The target is a DUF982 domain-containing protein from Falsirhodobacter.

Target sequence: MSAWIKPIVFDHGPAGTAVSYESTDDALAALNGDWPTRSGRDYLSAKSMCEAAVKGRECHSRARDAFLFAAEEVGLFPRF

Starting nanobody, numbered sequentially rather than by an antibody scheme: EVQLVESGGGLVQAGGSLRLSCVASGITLSRSAMAWYRQPPGNERDWVATIGILRTKYADSVKGRFTVSRDNAKNTLYLQMNSLEPEDTATYYCWDERSGIWGQGTLVTVSS

Modelled complex:
């Protein structure tokens, strides 16, 4: 598994506490955890793409893009 | 290294149009998701649109009025804004997903 070249840092929680994701494994753990939806179109795509990338069947950069869309789907935006 | 420079903001009457540009250097746009965000005066930053490698998404508030696009030859991201409303008044920022870099912003003011 390759770490991403740059982490994606999002605002998360009521106080805007930053959450950093540094790898596809980090993204997949978040999607498998307490993610705000289990039926979102972008959530399902990100879960599938991240699983495939971890197993070496997909490009990690595409999994990262899919995770970004899943984050946007639930109102999780990059920190300014 | 990586830089994003927005331009094209200004004062426009309601119903008018503007096109914003975000010129990137130090990255290749075709291999990164790019997004537009905006911050209305005194308010939190809002997501406007994201153009990824495979898909483009818009906030409900701008669908049908705004179009994001990119010109890979010029390494430039565009936001075409039509049918502008006073509620669109904000500083508009571009963001590059791969680098995590934000532009400095360009102010759009829509008068009644």
């Amino acid at each position: 598994m390759s770490a991403w070249i740059k982490p994606i840092v999002f605002d998360h929680g009521p106080a805007g506490t930053a959450v950093s994701y540094e790898s596809t494994d980090d993204a997949l753990a978040a999607l498998n955890g307490d993610w705000p939806t289990r039926s979102g179109r972008d959530y399902l795509s990100a879960k599938s793409m991240c699983e495939a990338a971890v197993k070496g069947r997909e490009c990690h950069s595409r999994a990262r893009d899919a995770f970004l869309f899943a984050a946007e789907e639930v109102g999780l935006f990059p920190r300014f | 290294e990586v830089q994003l420079v927005e331009s094209g903001g200004g004062l426009v009457q309601a119903g008018g149009s503007l096109r914003l540009s975000c010129v990137a250097s130090g990255i290749t746009l075709s291999r990164s998701a790019m997004a537009w965000y905006r911050q209305p005066p005194g308010n939190e930053r809002d997501w406007v649109a994201t153009i990824g490698i495979l898909r483009t998404k818009y906030a409900d508030s701008v669908k049908g009025r705004f179009t994001v696009s990119r010109d890979n030859a010029k390494n430039t991201l565009y936001l075409q804004m039509n049918s502008l409303e006073p509620e669109d008044t904000a500083t508009y920022y571009c963001w590059d997903e791969r680098s995590g870099i934000w532009g400095q912003g360009t102010l759009v003011t829509v008068s009644s």

All structures and binding outcomes described here are computed predictions, not measurements.

The first candidate carries G52I in the binder's CDR2, and predicted binding is greatly reduced. G52 only grazes target F69, and with isoleucine there the binder has no reliable pose. Glycine has no side chain, so a branched replacement probably needs room that is not available beside the target helix. The starting design remains the reference, the best design so far.

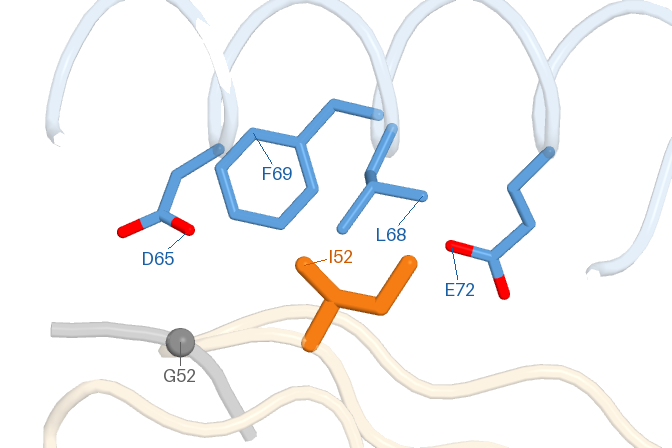
G52I near target D65, L68, F69 and E72, with the old residue in gray, the new one in orange and the target's residues in blue. In every panel, a dashed line is a polar contact in that particular model; the text goes by what most predictions agree on, which may be fewer bonds.

Next comes R98E in CDR3, which improves predicted binding. The arginine lightly touches target K6 and R64, while the glutamate keeps only a light touch on K6. No salt bridge appears, so the likely benefit is a negative charge replacing a positive one beside basic target residues. This candidate becomes the reference.

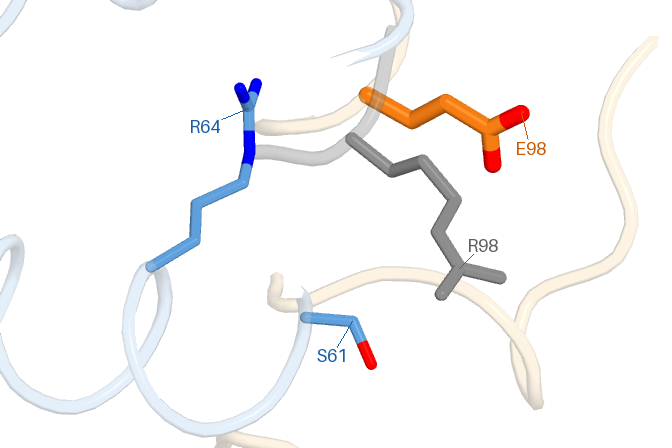
Binder mutation R98E, with target S61 and R64.

With A33P in CDR1, predicted binding is reduced. The alanine makes marginal contact with target D65 and L68, and the proline variant cannot be placed with confidence. Proline restricts the backbone, but these faint contacts do not explain the loss. The reference keeps its alanine.

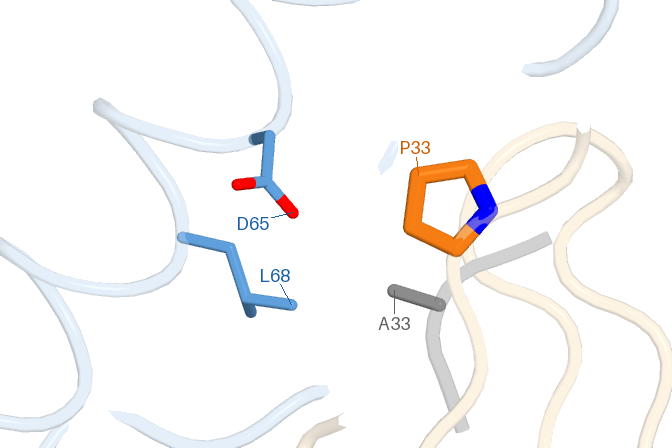
Binder mutation A33P beside target D65 and L68.

Combining R55S in CDR2 with E98F and S99E in CDR3 reduces predicted binding sharply. In the reference, binder R55 forms a salt bridge with target D42 and rests against F69, despite the like charge of target R41 nearby. Binder E98 and S99 only brush target K6. The candidate has no dependable pose and is dropped. Losing the arginine's contacts is a plausible cause, though the three mutations cannot be separated here.

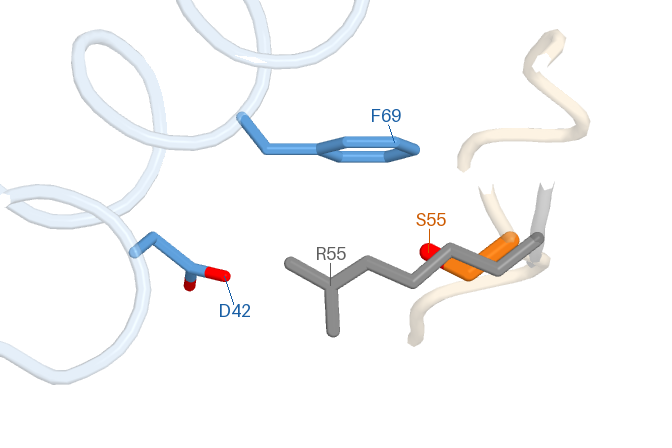
R55S with target D42 and F69, the variant laid onto the earlier design's pose.

Predicted binding is essentially unchanged by L54M in CDR2. The leucine lies against target R62, and methionine keeps that contact while also reaching target M49. One hydrophobic side chain seems to serve about as well as the other, so an added contact need not be an advantage. L54 stays.

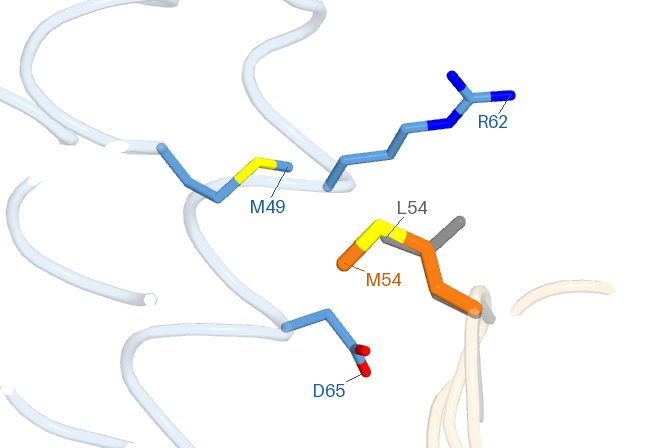
Binder mutation L54M among target M49, R62 and D65.

The next candidate returns to CDR2 with G52V, and predicted binding is strongly reduced. The glycine sits just within reach of target D65 and F69, whereas the valine variant finds no convincing placement. Valine is smaller than isoleucine but also branches close to the backbone, which supports the idea of a tight space. Glycine is retained.

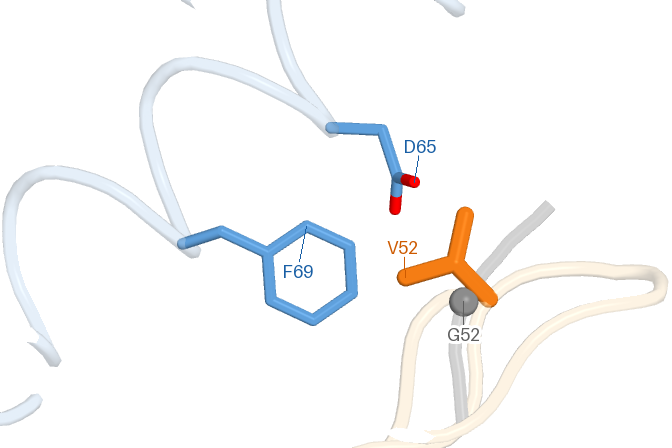
G52V superimposed on the earlier design's pose, with target D65 and F69.

On its own, S99E in CDR3 leaves predicted binding about the same. Serine's glancing contact with target K6 becomes a salt bridge. That lysine belongs to a loop, and the pairing may only repay the cost of ordering flexible side chains and displacing their water. The mutation is not kept.

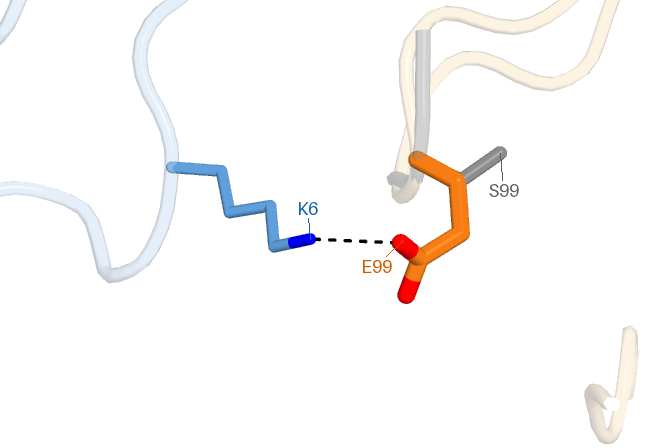
Binder mutation S99E and target K6.

A candidate with A33P, I53L and E97D, one mutation in each CDR, also shows no clear change in predicted binding. P33 grazes target D65 but loses alanine's light contact with L68. Binder L53 behaves like the isoleucine, packing against target S61 and D65 and hydrogen bonding to D65 through its backbone. Binder D97 preserves the salt bridge to target R64 but gives up glutamate's packing against R64 and L68. Proline is therefore tolerated in this company, for reasons the contacts do not reveal. The reference stands.

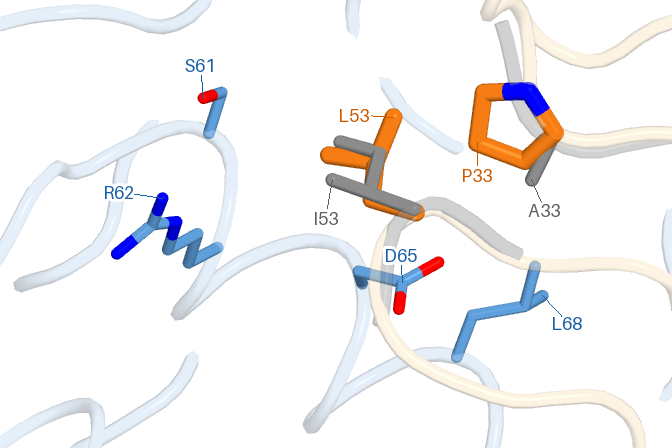
Binder mutations I53L and A33P, with target S61, R62, D65 and L68.

When G52M and L54I in CDR2 join E97D in CDR3, predicted binding is greatly reduced. In the reference, G52 skims target D65 and F69, binder L54 leans on target R62, and binder E97 engages target R64 and L68. The candidate yields no trustworthy pose and is discarded. The earlier results at position 52 make methionine the leading suspect, although it is not tested alone.

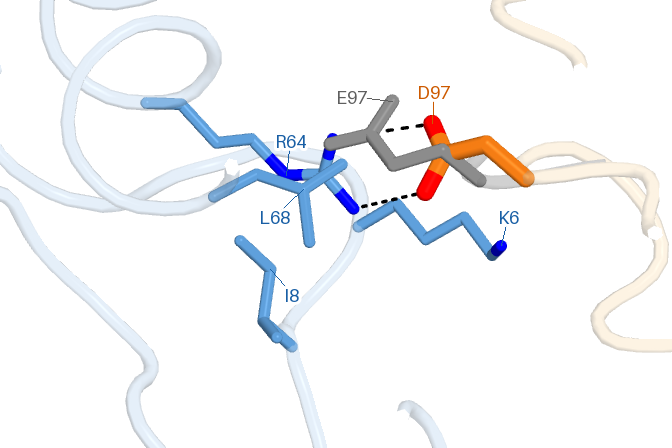
Binder mutation E97D near target K6, I8, R64 and L68.

The single CDR2 mutation R55N produces a large reduction in predicted binding. Arginine supplies the salt bridge to target D42 and packing against F69, and with asparagine the binder's placement becomes uncertain. A short, neutral side chain presumably cannot do either job, which would also fit the earlier combination containing R55S. R55 stays.

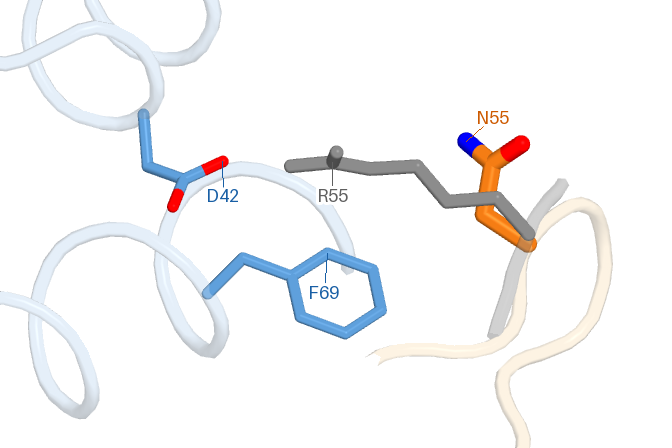
R55N overlaid on the earlier design's pose, showing target D42 and F69.

With I53E in CDR2, predicted binding is improved. Isoleucine packs against target S61 and D65 and makes a backbone hydrogen bond to D65. Glutamate trades these for a salt bridge with target R62. Since R62 sits in a helix, it may be a steadier partner than the target's loop residue K6, where a new salt bridge brings no gain. I53E joins R98E in the reference.

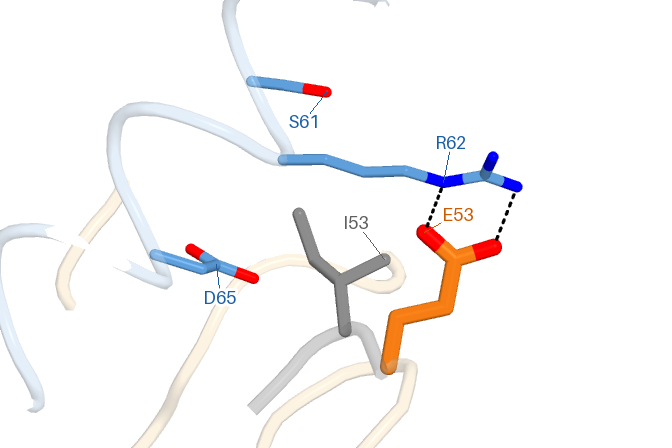
Binder mutation I53E beside target S61, R62 and D65.

The following candidate combines S32Y in CDR1 with W95F and E97Q in CDR3, and predicted binding is severely reduced. In the reference, S32 only just meets target D65, while binder W95 covers target L68 and P78. Binder E97 packs against target I8, R64 and L68 and holds R64 by both a salt bridge and a backbone hydrogen bond. No reliable pose emerges, so added bulk at 32, a smaller ring at 95 and lost charge at 97 cannot be told apart as causes. None is carried forward.

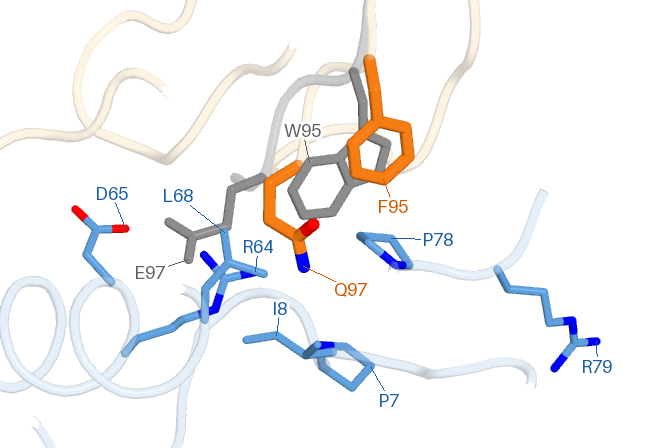
Binder mutations E97Q and W95F, with target residues including R64, D65, L68 and P78.

E97S in CDR3 improves predicted binding. Serine keeps the backbone hydrogen bond to target R64 but loses the salt bridge and all of glutamate's packing. However, the glutamate in this reference also lies close to the negatively charged target D65. Relieving that repulsion may outweigh the lost contacts, so a salt bridge has to be judged together with its neighbours. This is the new reference.

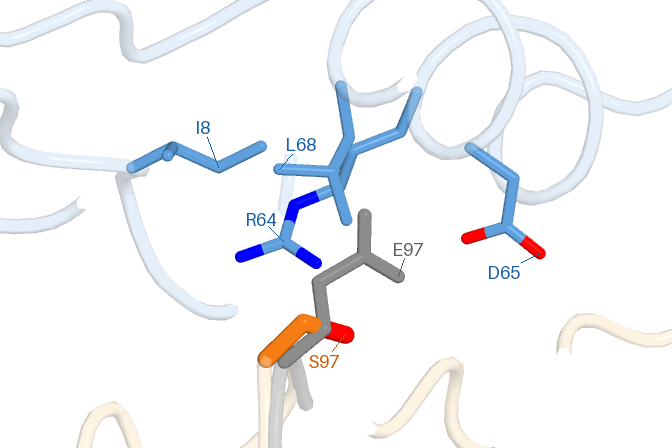
Binder mutation E97S among target I8, R64, D65 and L68.

Together, S99T and G100D in CDR3 give improved predicted binding. Threonine, like serine, only brushes target K6. Binder G100 has no consistent target contact, whereas D100 settles against that lysine. An acidic group suits a basic neighbour, but no salt bridge is seen and neither mutation is tested alone. Both enter the reference.

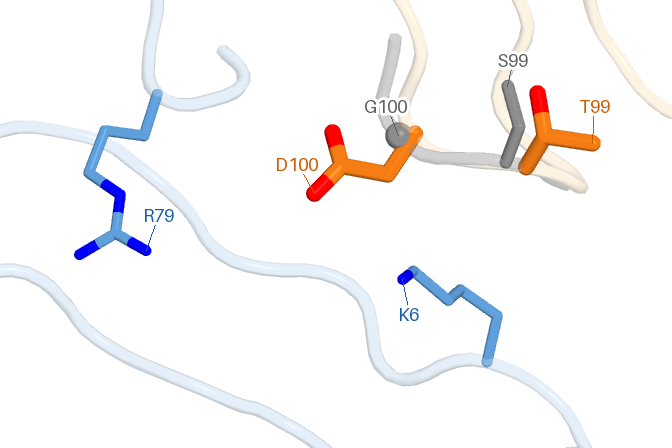
Binder mutations G100D and S99T, with target K6 and R79.

For W95Y in CDR3, predicted binding is reduced. Tryptophan spans target L68 in a helix and P78 in a loop, while tyrosine reaches only P78. The larger double ring appears better suited to bridging these hydrophobic surfaces, and W95 is retained.

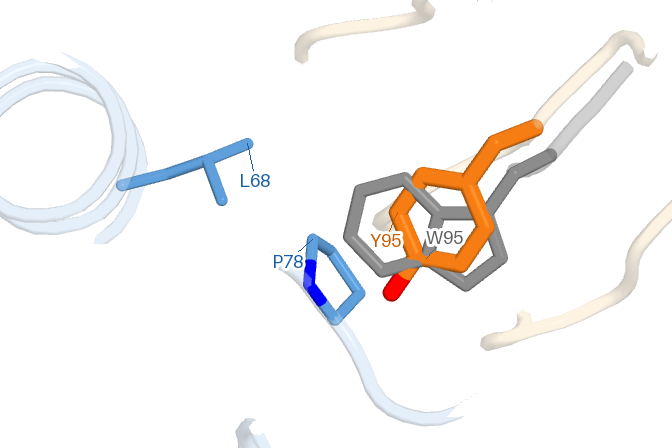
Binder mutation W95Y next to target L68 and P78.

Another candidate brings S30G and A33P in CDR1 together with K57T in CDR2, and predicted binding is improved. Position 30 has no steady contact before or after. A33 in this reference makes a backbone hydrogen bond to target D65, whereas proline packs against target D65, L68 and F69. Binder K57 forms salt bridges with target D42 and E72, lies against D42 and F69, and hydrogen bonds to the F69 backbone. Threonine keeps the F69 packing and makes a hydrogen bond to E72.

Nearby, binder W47 gains a hydrogen bond to target E72, and binder T50 stops packing against that residue. The gain may reflect a better fit along the helix, but it belongs to the three mutations as a set, and all are carried forward. Compared with the earlier result for A33P alone, this suggests that a mutation's value can depend on the sequence around it.

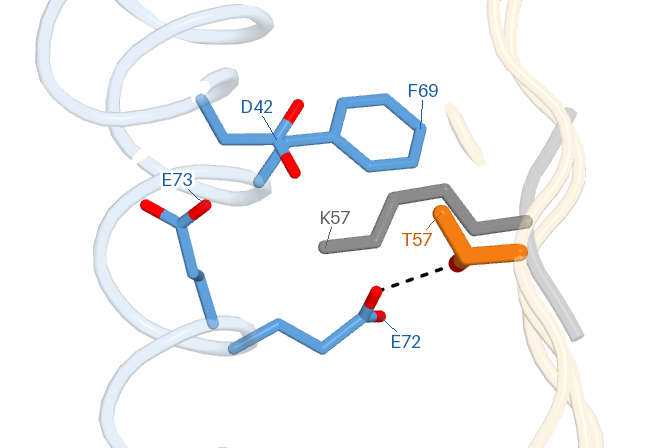
Binder mutation K57T, with target D42, F69, E72 and E73.

P33N in CDR1 leaves predicted binding effectively unchanged. Asparagine retains proline's packing against target D65 and F69, loses L68, and adds a hydrogen bond to the D65 backbone. Binder R55 also gains packing against target D42. The gains and losses apparently balance, and the reference keeps proline.

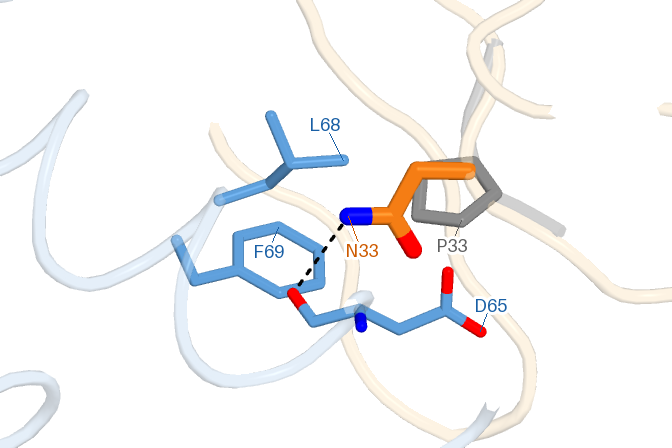
Binder mutation P33N beside target D65, L68 and F69.

The best design overall thus carries S30G, A33P, I53E, K57T, E97S, R98E, S99T and G100D. Its predicted binding is greatly improved over the start, and its interface is modelled with confidence.

Final sequence: EVQLVESGGGLVQAGGSLRLSCVASGITLGRSPMAWYRQPPGNERDWVATIGELRTTYADSVKGRFTVSRDNAKNTLYLQMNSLEPEDTATYYCWDSETDIWGQGTLVTVSS

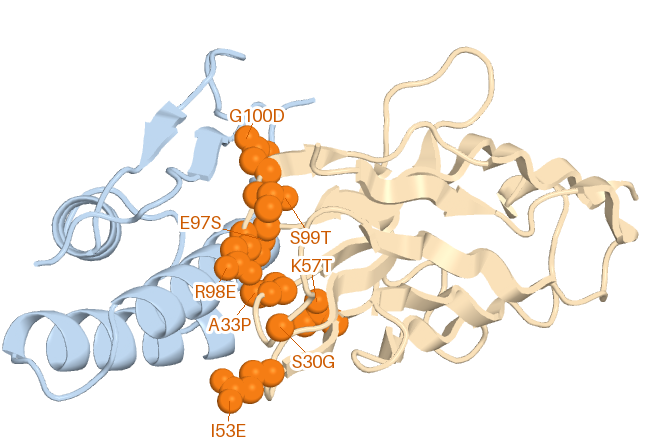
The whole final complex, with the target in pale blue, the binder in pale orange and the side chains that differ from the start as orange spheres.

Against this target, the predictions favor a binder that covers the loop from F77 to F80 with large side chains. Framework residues Y37, R45, W47 and W102 do this in both the starting and final models, although none is tested by mutation. Binder W95 links that loop to target L68, and tryptophan is preferred to tyrosine there.

Along the target's helices, the predictions favor arginine at binder position 55 to reach target D42 and F69, and glutamate at 53 to pair with target R62. Binder threonines 50 and 57 rest against target F69 and hydrogen bond to E72. Position 97 does better with serine than glutamate, holding target R64 through the backbone without placing a negative charge beside D65. Position 33 accepts proline or asparagine in the final setting. Near target K6, glutamate is preferred to arginine at binder position 98, and T99 with D100 is favored as a pair.

The changes to avoid, by these predictions, are adding bulk at binder G52, replacing R55 with a short neutral residue, and shrinking the ring at W95. An extra contact or salt bridge is not enough by itself to improve predicted binding, so each should be weighed against the space and charges around it.